Side-chain replacements in a nanobody designed against ribosomal protein bL21

The target was large ribosomal subunit protein bL21.

Target sequence: MYAVFQSGGKQHRVAEGQTVRLEKIEVAPGESVEFGDILMVSNGEDVKIGTPFVSGGKVTAEVVTHGRGEKVKIVKFRRRKHSRTQMGHRQWFTEVKITGISA

Starting nanobody, numbered sequentially rather than by an antibody scheme: QVQLQESGGGSVQAGGSLTLSCAASGYLDDNYAIGWFRQAPGKENEGVAAIYIRQGAITYADSVKGRFTISRDNAKDTVYLRMNSLKPEDTAIYYCASSRRFSLRSTDYDYWGQGTQVTVSS

Backbone model:
Amino acid sequence: MYAVFQSGGKQHRVAEGQTVRLEKIEVAPGESVEFGDILMVSNGEDVKIGTPFVSGGKVTAEVVTHGRGEKVKIVKFRRRKHSRTQMGHRQWFTEVKITGISA
Amino acid sequence: QVQLQESGGGSVQAGGSLTLSCAASGYLDDNYAIGWFRQAPGKENEGVAAIYIRQGAITYADSVKGRFTISRDNAKDTVYLRMNSLKPEDTAIYYCASSRRFSLRSTDYDYWGQGTQVTVSS
């Protein structure tokens, strides 16, 4: 059984027991959250497709940890012959374990 | 400036259903949470449910899990609390509130609505 849900402008295809990295959610590790923006749910032969969301669709997850992703290198060039500035940015993420899928 | 307006409160018999609405305005983005809180006479304010608008993350107090459902409209301007299987102990003034933080703790919330009364008779 798997679902596709939308969170933070991204779509995530998940099965129960899977971990996934999401945009930061300020919830302590060990606590649960739910997601209701479910685009589809597949249970083998039974496939429910949302228009845009599956009515009654739900994904539950437990927060595992928070962290920062790899540094995104930003290179700034100017029309000056000897200047180059390099800045690093990291995006915060929340890793969750999928604990349930229903529709 | 952020403004919140609750509606949909009223009286209902135990076992009944009611849906509250919270209209939010004044945010320039969707990076905030809406929480529902309730206060019964002589009781402390308690968190009921919250939704983080951008991520769609949802949490519920244990006392309402399976009975209450929080959601938002497609435009993300209105948050709903659908309350099923209501009990007399759900009687309270219900407030919506908003914060940049996602929690059920009332002290984390910056902006509050005026409240709407829910009365559940046995």

All structures and binding changes were computed rather than measured, and each outcome reflects how a structure prediction model rated that variant's interface.

(1) The first candidate carried A57Y in CDR2, replacing an alanine that lay against target I25 and F35. The replacement was predicted to impair binding severely. The model could not place this binder with confidence, so its contacts were uncertain. A tyrosine ring was probably too large for the space beside these hydrophobic residues, and the starting design remained the running best.

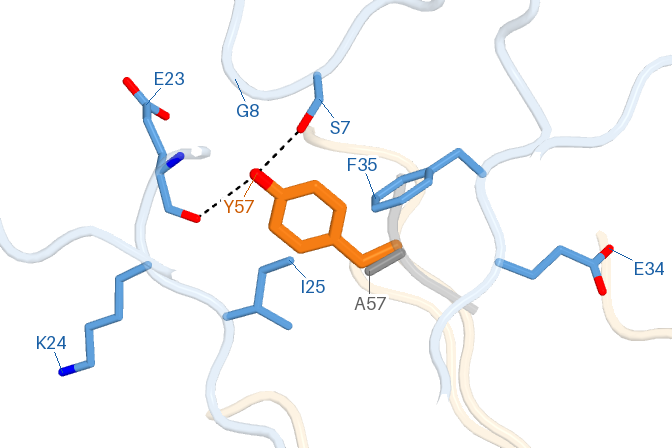
Binder A57Y, with the old side chain in gray, the new one in orange and target residues, including I25, E34 and F35, in blue. The close-ups each come from a single predicted structure, whose polar contacts are dashed; the discussion ignores those that don't recur across predictions.

(2) I58L altered a CDR2 residue that rested against target E34 and shared a backbone hydrogen bond with it. It was predicted to be helpful, and the candidate became the running best. Leucine kept both contacts. Elsewhere, binder F102 gained a backbone hydrogen bond with target E26 and a contact with target V33, while binder Y52 took over from A57 at target I25. Moving the side-chain branch away from the backbone may have let both loops settle more favorably.

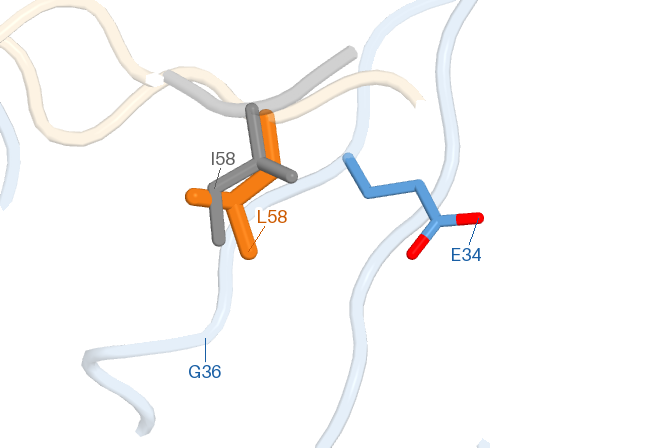
Binder I58L beside target E34 and G36.

(3) L58V shortened the newly adopted leucine beside target E34. This was predicted to be very harmful. Valine preserved the local contacts, but binder F102 lost its hydrogen bond to target E26 and its contact with target V33. A short side chain branched near the backbone apparently supported a poorer seating of CDR3.

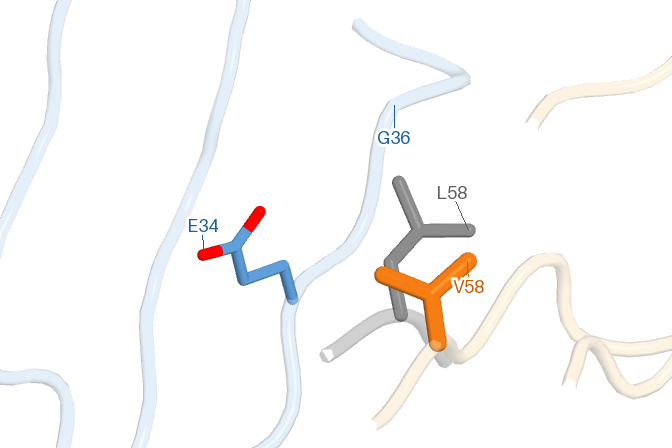
Binder L58V with target E34 and G36.

(4) L58F put an aromatic ring in place of the same leucine against target E34. The replacement was predicted to impair binding greatly. Phenylalanine retained the E34 contacts and also reached target F35 and K58, and binder T59 bonded to the backbone of target S32. However, binder Y52 left target I25, and binder F102 lost its bond to target E26. Accommodating the rigid ring may have cost more elsewhere than it gained locally.

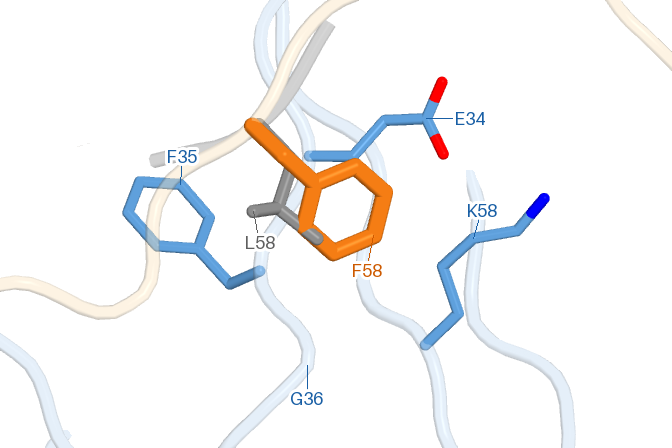
Binder L58F among target E34, F35, G36 and K58.

(5) G56L added a side chain to a CDR2 glycine that only grazed target E34, F35 and G36. It was predicted to be strongly harmful. Leucine merely brushed those residues and target D37. Meanwhile, binder R54 lost its backbone bond with target G8, and binder Q55 lost its bond to target S7 and its contact with target E23. Glycine probably allowed a loop shape that positioned these neighbors.

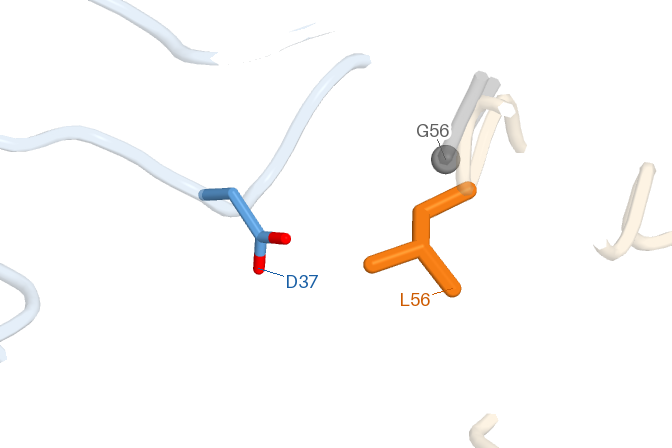
Binder G56L near target D37.

(6) In CDR3, R100Y replaced an arginine that made only marginal contact with target E26. The change was predicted to be harmless but brought no clear gain, so it was not carried forward. Tyrosine was just as peripheral, suggesting that a positive charge was not required here.

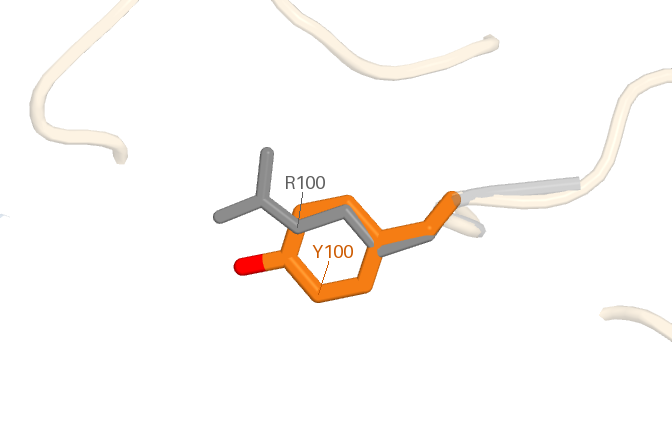
Binder R100Y, with the old binder overlaid on the new pose and no target residue close enough to draw.

(7) R100S exchanged the same arginine, at the fringe of target E26, for a small polar residue. Serine was predicted to impair binding. It too scarcely reached the target, but binder F102 lost its bond to target E26 and its contact with target V33, and binder A57 replaced Y52 at target I25. Since tyrosine had been tolerated, a large side chain here may have helped to shape CDR3.

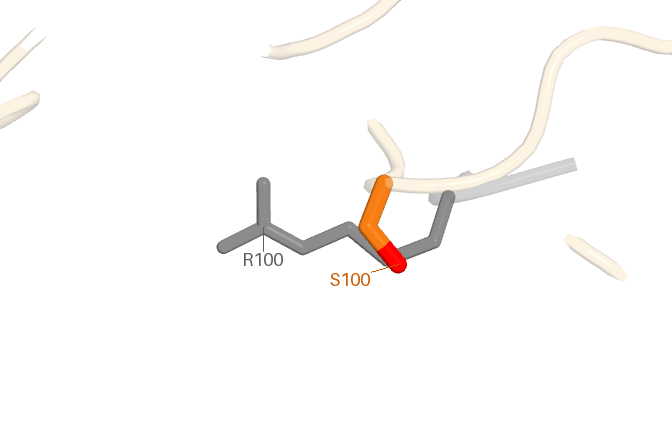
Binder R100S, with no target residue near enough to show.

(8) R54L replaced a CDR2 arginine that lay against target E23, formed a salt bridge with it and shared a backbone hydrogen bond with target G8. This candidate's replacement was predicted to be highly harmful. No reliable binding arrangement emerged. Leucine cannot pair with a carboxylate, so loss of the salt bridge was a plausible cause.

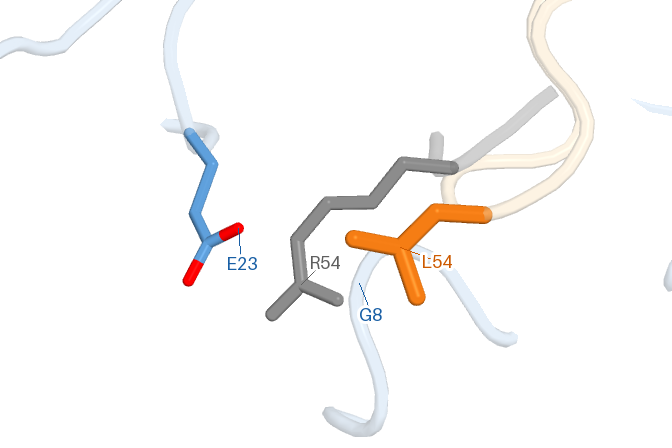
Binder R54L with target G8 and E23.

(9) L58K introduced a positive charge where leucine contacted the acidic target E34. Lysine was predicted to impair binding sharply. It kept leucine's contacts but formed no salt bridge. Binder Y60 and Y52 parted from target E34 and I25, respectively, and binder F102 lost its bond to target E26. The position seemed to favor a nonpolar side chain despite the adjacent glutamate.

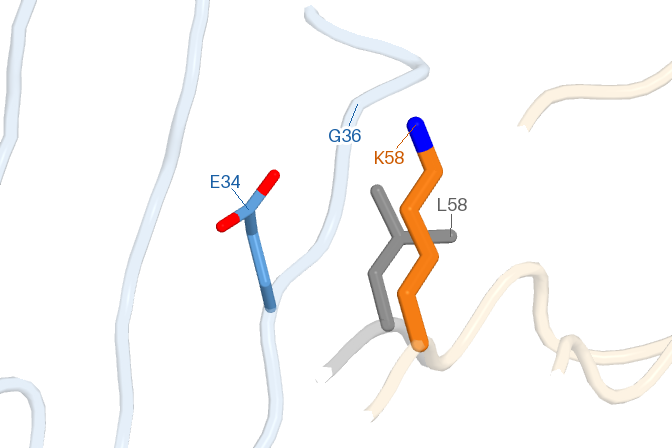
Binder L58K alongside target E34 and G36.

(10) F102V reduced a CDR3 phenylalanine that touched target I25, V27 and V33 and shared a backbone hydrogen bond with target E26. It was predicted to be harmful. Valine only skimmed target E26 and V27 and lacked the hydrogen bond, although binder A57 picked up target I25 and V33. Valine was probably too short to anchor CDR3 on this hydrophobic patch.

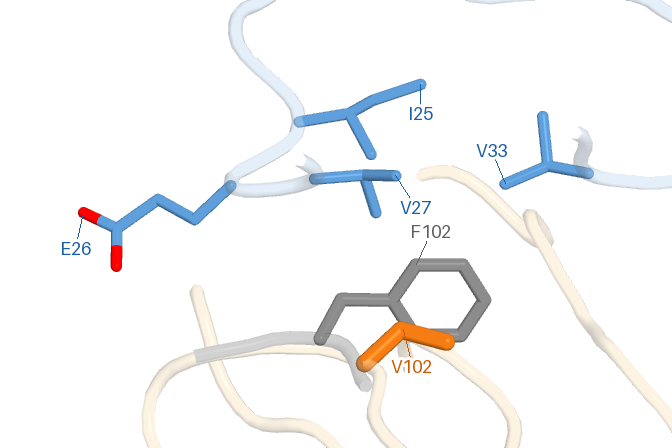
Binder F102V with target I25, E26, V27 and V33.

(11) L58N swapped the leucine at target E34 for a polar residue of similar size. The swap was predicted to impair binding substantially. Asparagine held the local contacts, while binder F102 again lost its bond to target E26 and its contact with target V33. Size alone thus seemed insufficient at position 58 without hydrophobic character.

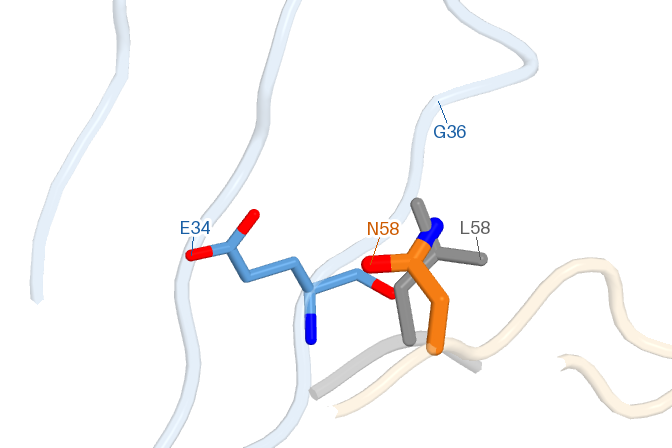
Binder L58N next to target E34 and G36.

(12) L58G removed the side chain that leaned on target E34 altogether. Its removal was predicted to be very harmful. The backbone bond with E34 survived, but the packing did not. Binder A57 gained target I25 and V33, whereas binder F102 lost its E26 bond and V33 contact. Backbone pairing alone was apparently not enough, and glycine may also have loosened the segment.

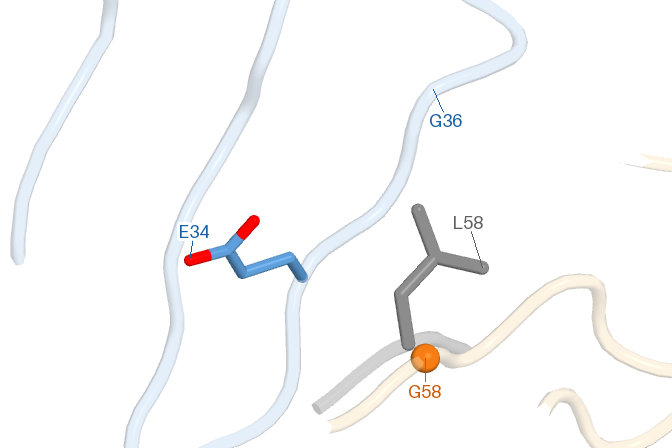
Binder L58G with target E34 and G36.

(13) F102L placed an aliphatic side chain where phenylalanine met target I25, V27 and V33 and bonded to the backbone of target E26. Leucine was predicted to improve binding, and it joined L58 in the running best. It kept the hydrogen bond and the I25 and V27 contacts but gave up V33. Binder A57 regained target I25, while binder R54 lost its bond with target G8 and binder Q55 its packing against target E23. Leucine may have fitted the patch more comfortably, though the contacts alone did not explain the gain.

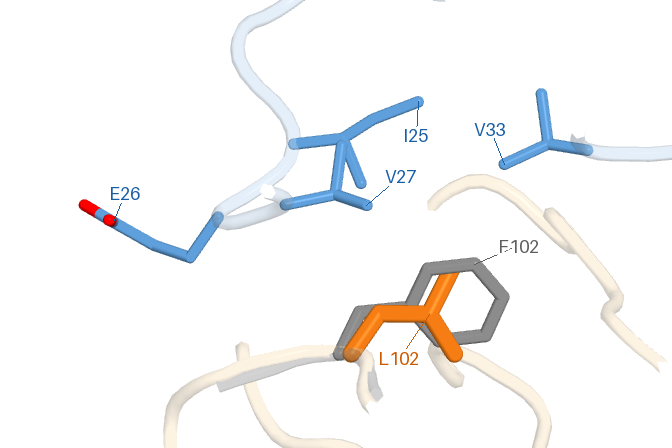
Binder F102L beside target I25, E26, V27 and V33.

(14) R101N changed a CDR3 arginine that lay along target E26. The replacement was predicted to be severely harmful. Asparagine still contacted E26, and binder R105 gained a salt bridge with target E31, so the contacts offered no clear explanation. Arginine's length, or its charge near the glutamate, may have mattered.

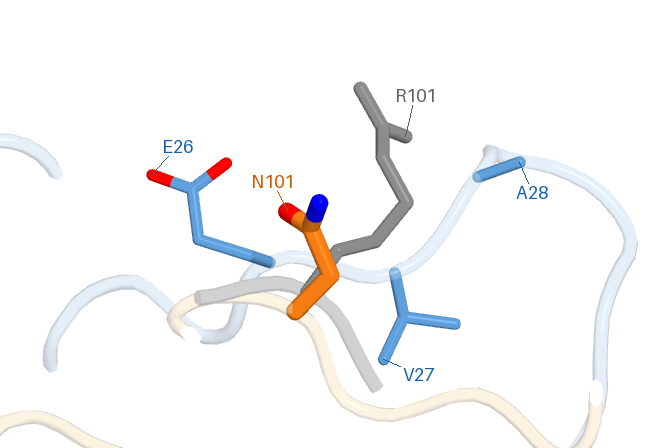
Binder R101N with target E26, V27 and A28.

(15) L58M substituted an unbranched, nonpolar chain for the leucine that touched target E34 and paired with its backbone. Methionine was predicted to be helpful, and this candidate, which retained L102, became the running best. M58 kept both E34 contacts and extended to target F35, while binder A57 gained target V33. Phenylalanine had also reached F35, so methionine's advantage probably lay in being flexible enough to do so without disturbing CDR3.

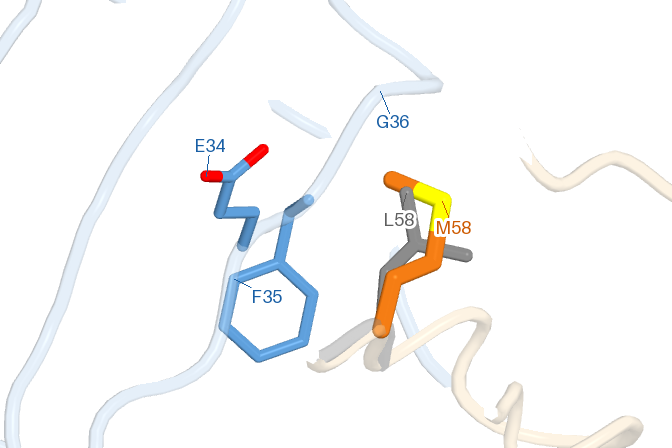
Binder L58M with target E34, F35 and G36.

(16) L102A trimmed the CDR3 leucine, which now contacted target V27 and shared a backbone hydrogen bond with target E26. Alanine was predicted to impair binding greatly. It hardly reached V27 and lost the hydrogen bond, and binder Q55 also lost a bond to the backbone of target E23. As with valine, a short side chain seemed unable to hold the loop against the target.

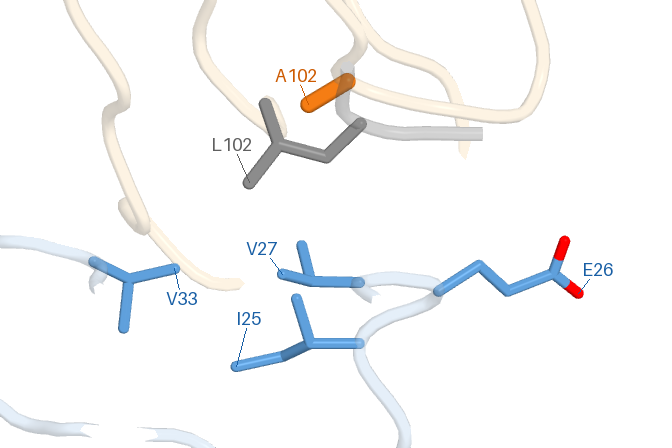
Binder L102A near target I25, E26, V27 and V33.

(17) L102I exchanged that leucine, at target E26 and V27, for its isomer. This replacement was predicted to be strongly harmful. Isoleucine retained both the backbone bond and the V27 contact, leaving the result unexplained by the contacts. Branching next to the backbone, a feature shared with valine, may have suited this position poorly.

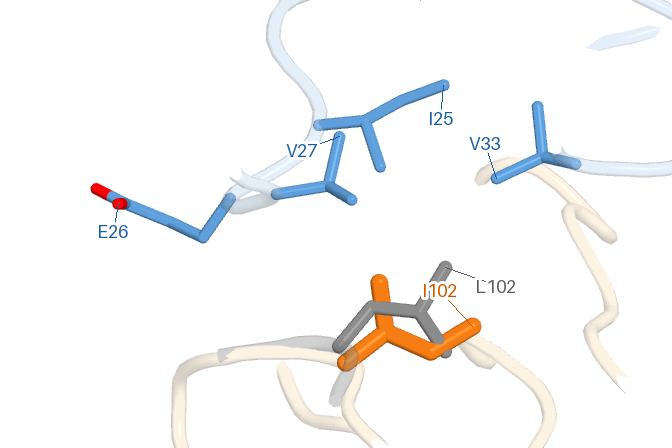
Binder L102I with target I25, E26, V27 and V33.

(18) R54I put a branched hydrophobic residue in place of the CDR2 arginine that contacted target E23 and formed a salt bridge with it. Isoleucine was predicted to impair binding severely. It lost both interactions and only brushed target G8. Binder Y52 gained a bond to the backbone of target E26, but binder Q55 parted from target I25. Together with R54L, this suggested that the charge pair was important.

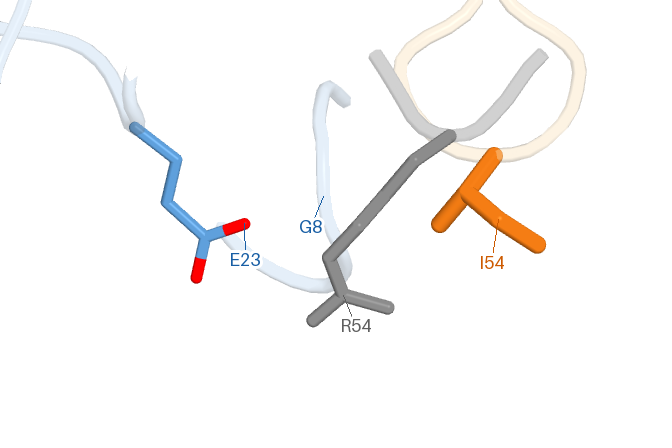
Binder R54I beside target G8 and E23.

The best design overall was candidate 15, which differed from the start by I58M and F102L. Together, these replacements were predicted to improve binding greatly, and the interface was modelled with confidence.

Final sequence: QVQLQESGGGSVQAGGSLTLSCAASGYLDDNYAIGWFRQAPGKENEGVAAIYIRQGAMTYADSVKGRFTISRDNAKDTVYLRMNSLKPEDTAIYYCASSRRLSLRSTDYDYWGQGTQVTVSS

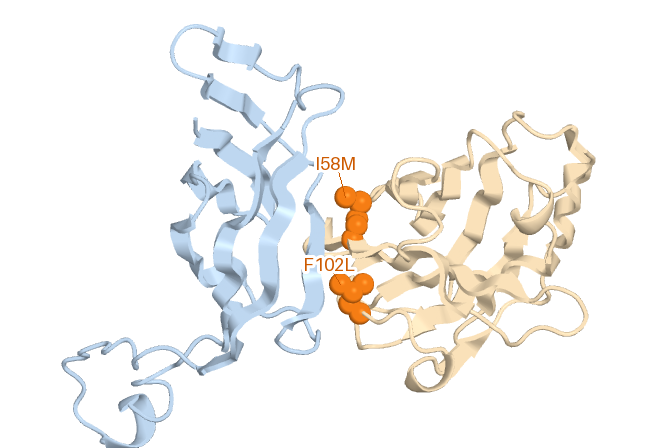
The final complex, with the target in pale blue, the binder in pale orange and the side chains introduced by I58M and F102L as orange spheres.

The predictions favored a binder that paired backbone to backbone with the target at two points: CDR2 position 58 with strand residue E34, and CDR3 position 102 with loop residue E26. Position 58 did best with a flexible, nonpolar side chain, methionine followed by leucine. Position 102 did best with leucine against target V27. Between these points, the small binder A57 met the hydrophobic target I25, V33 and F35, with glycine preferred beside it at position 56.

Around this core, the predictions favored arginine at binder positions 54 and 101, facing target E23 and E26, and a large residue at position 100. Binder Y52, Q55, T59 and Y60 also made contacts, and binder R72 formed a salt bridge with target D37, but none of these was varied. The predictions argued against bulk at binder positions 56 and 57, hydrophobic replacements at 54, short, polar, charged or aromatic residues at 58, and short or beta-branched residues at 102.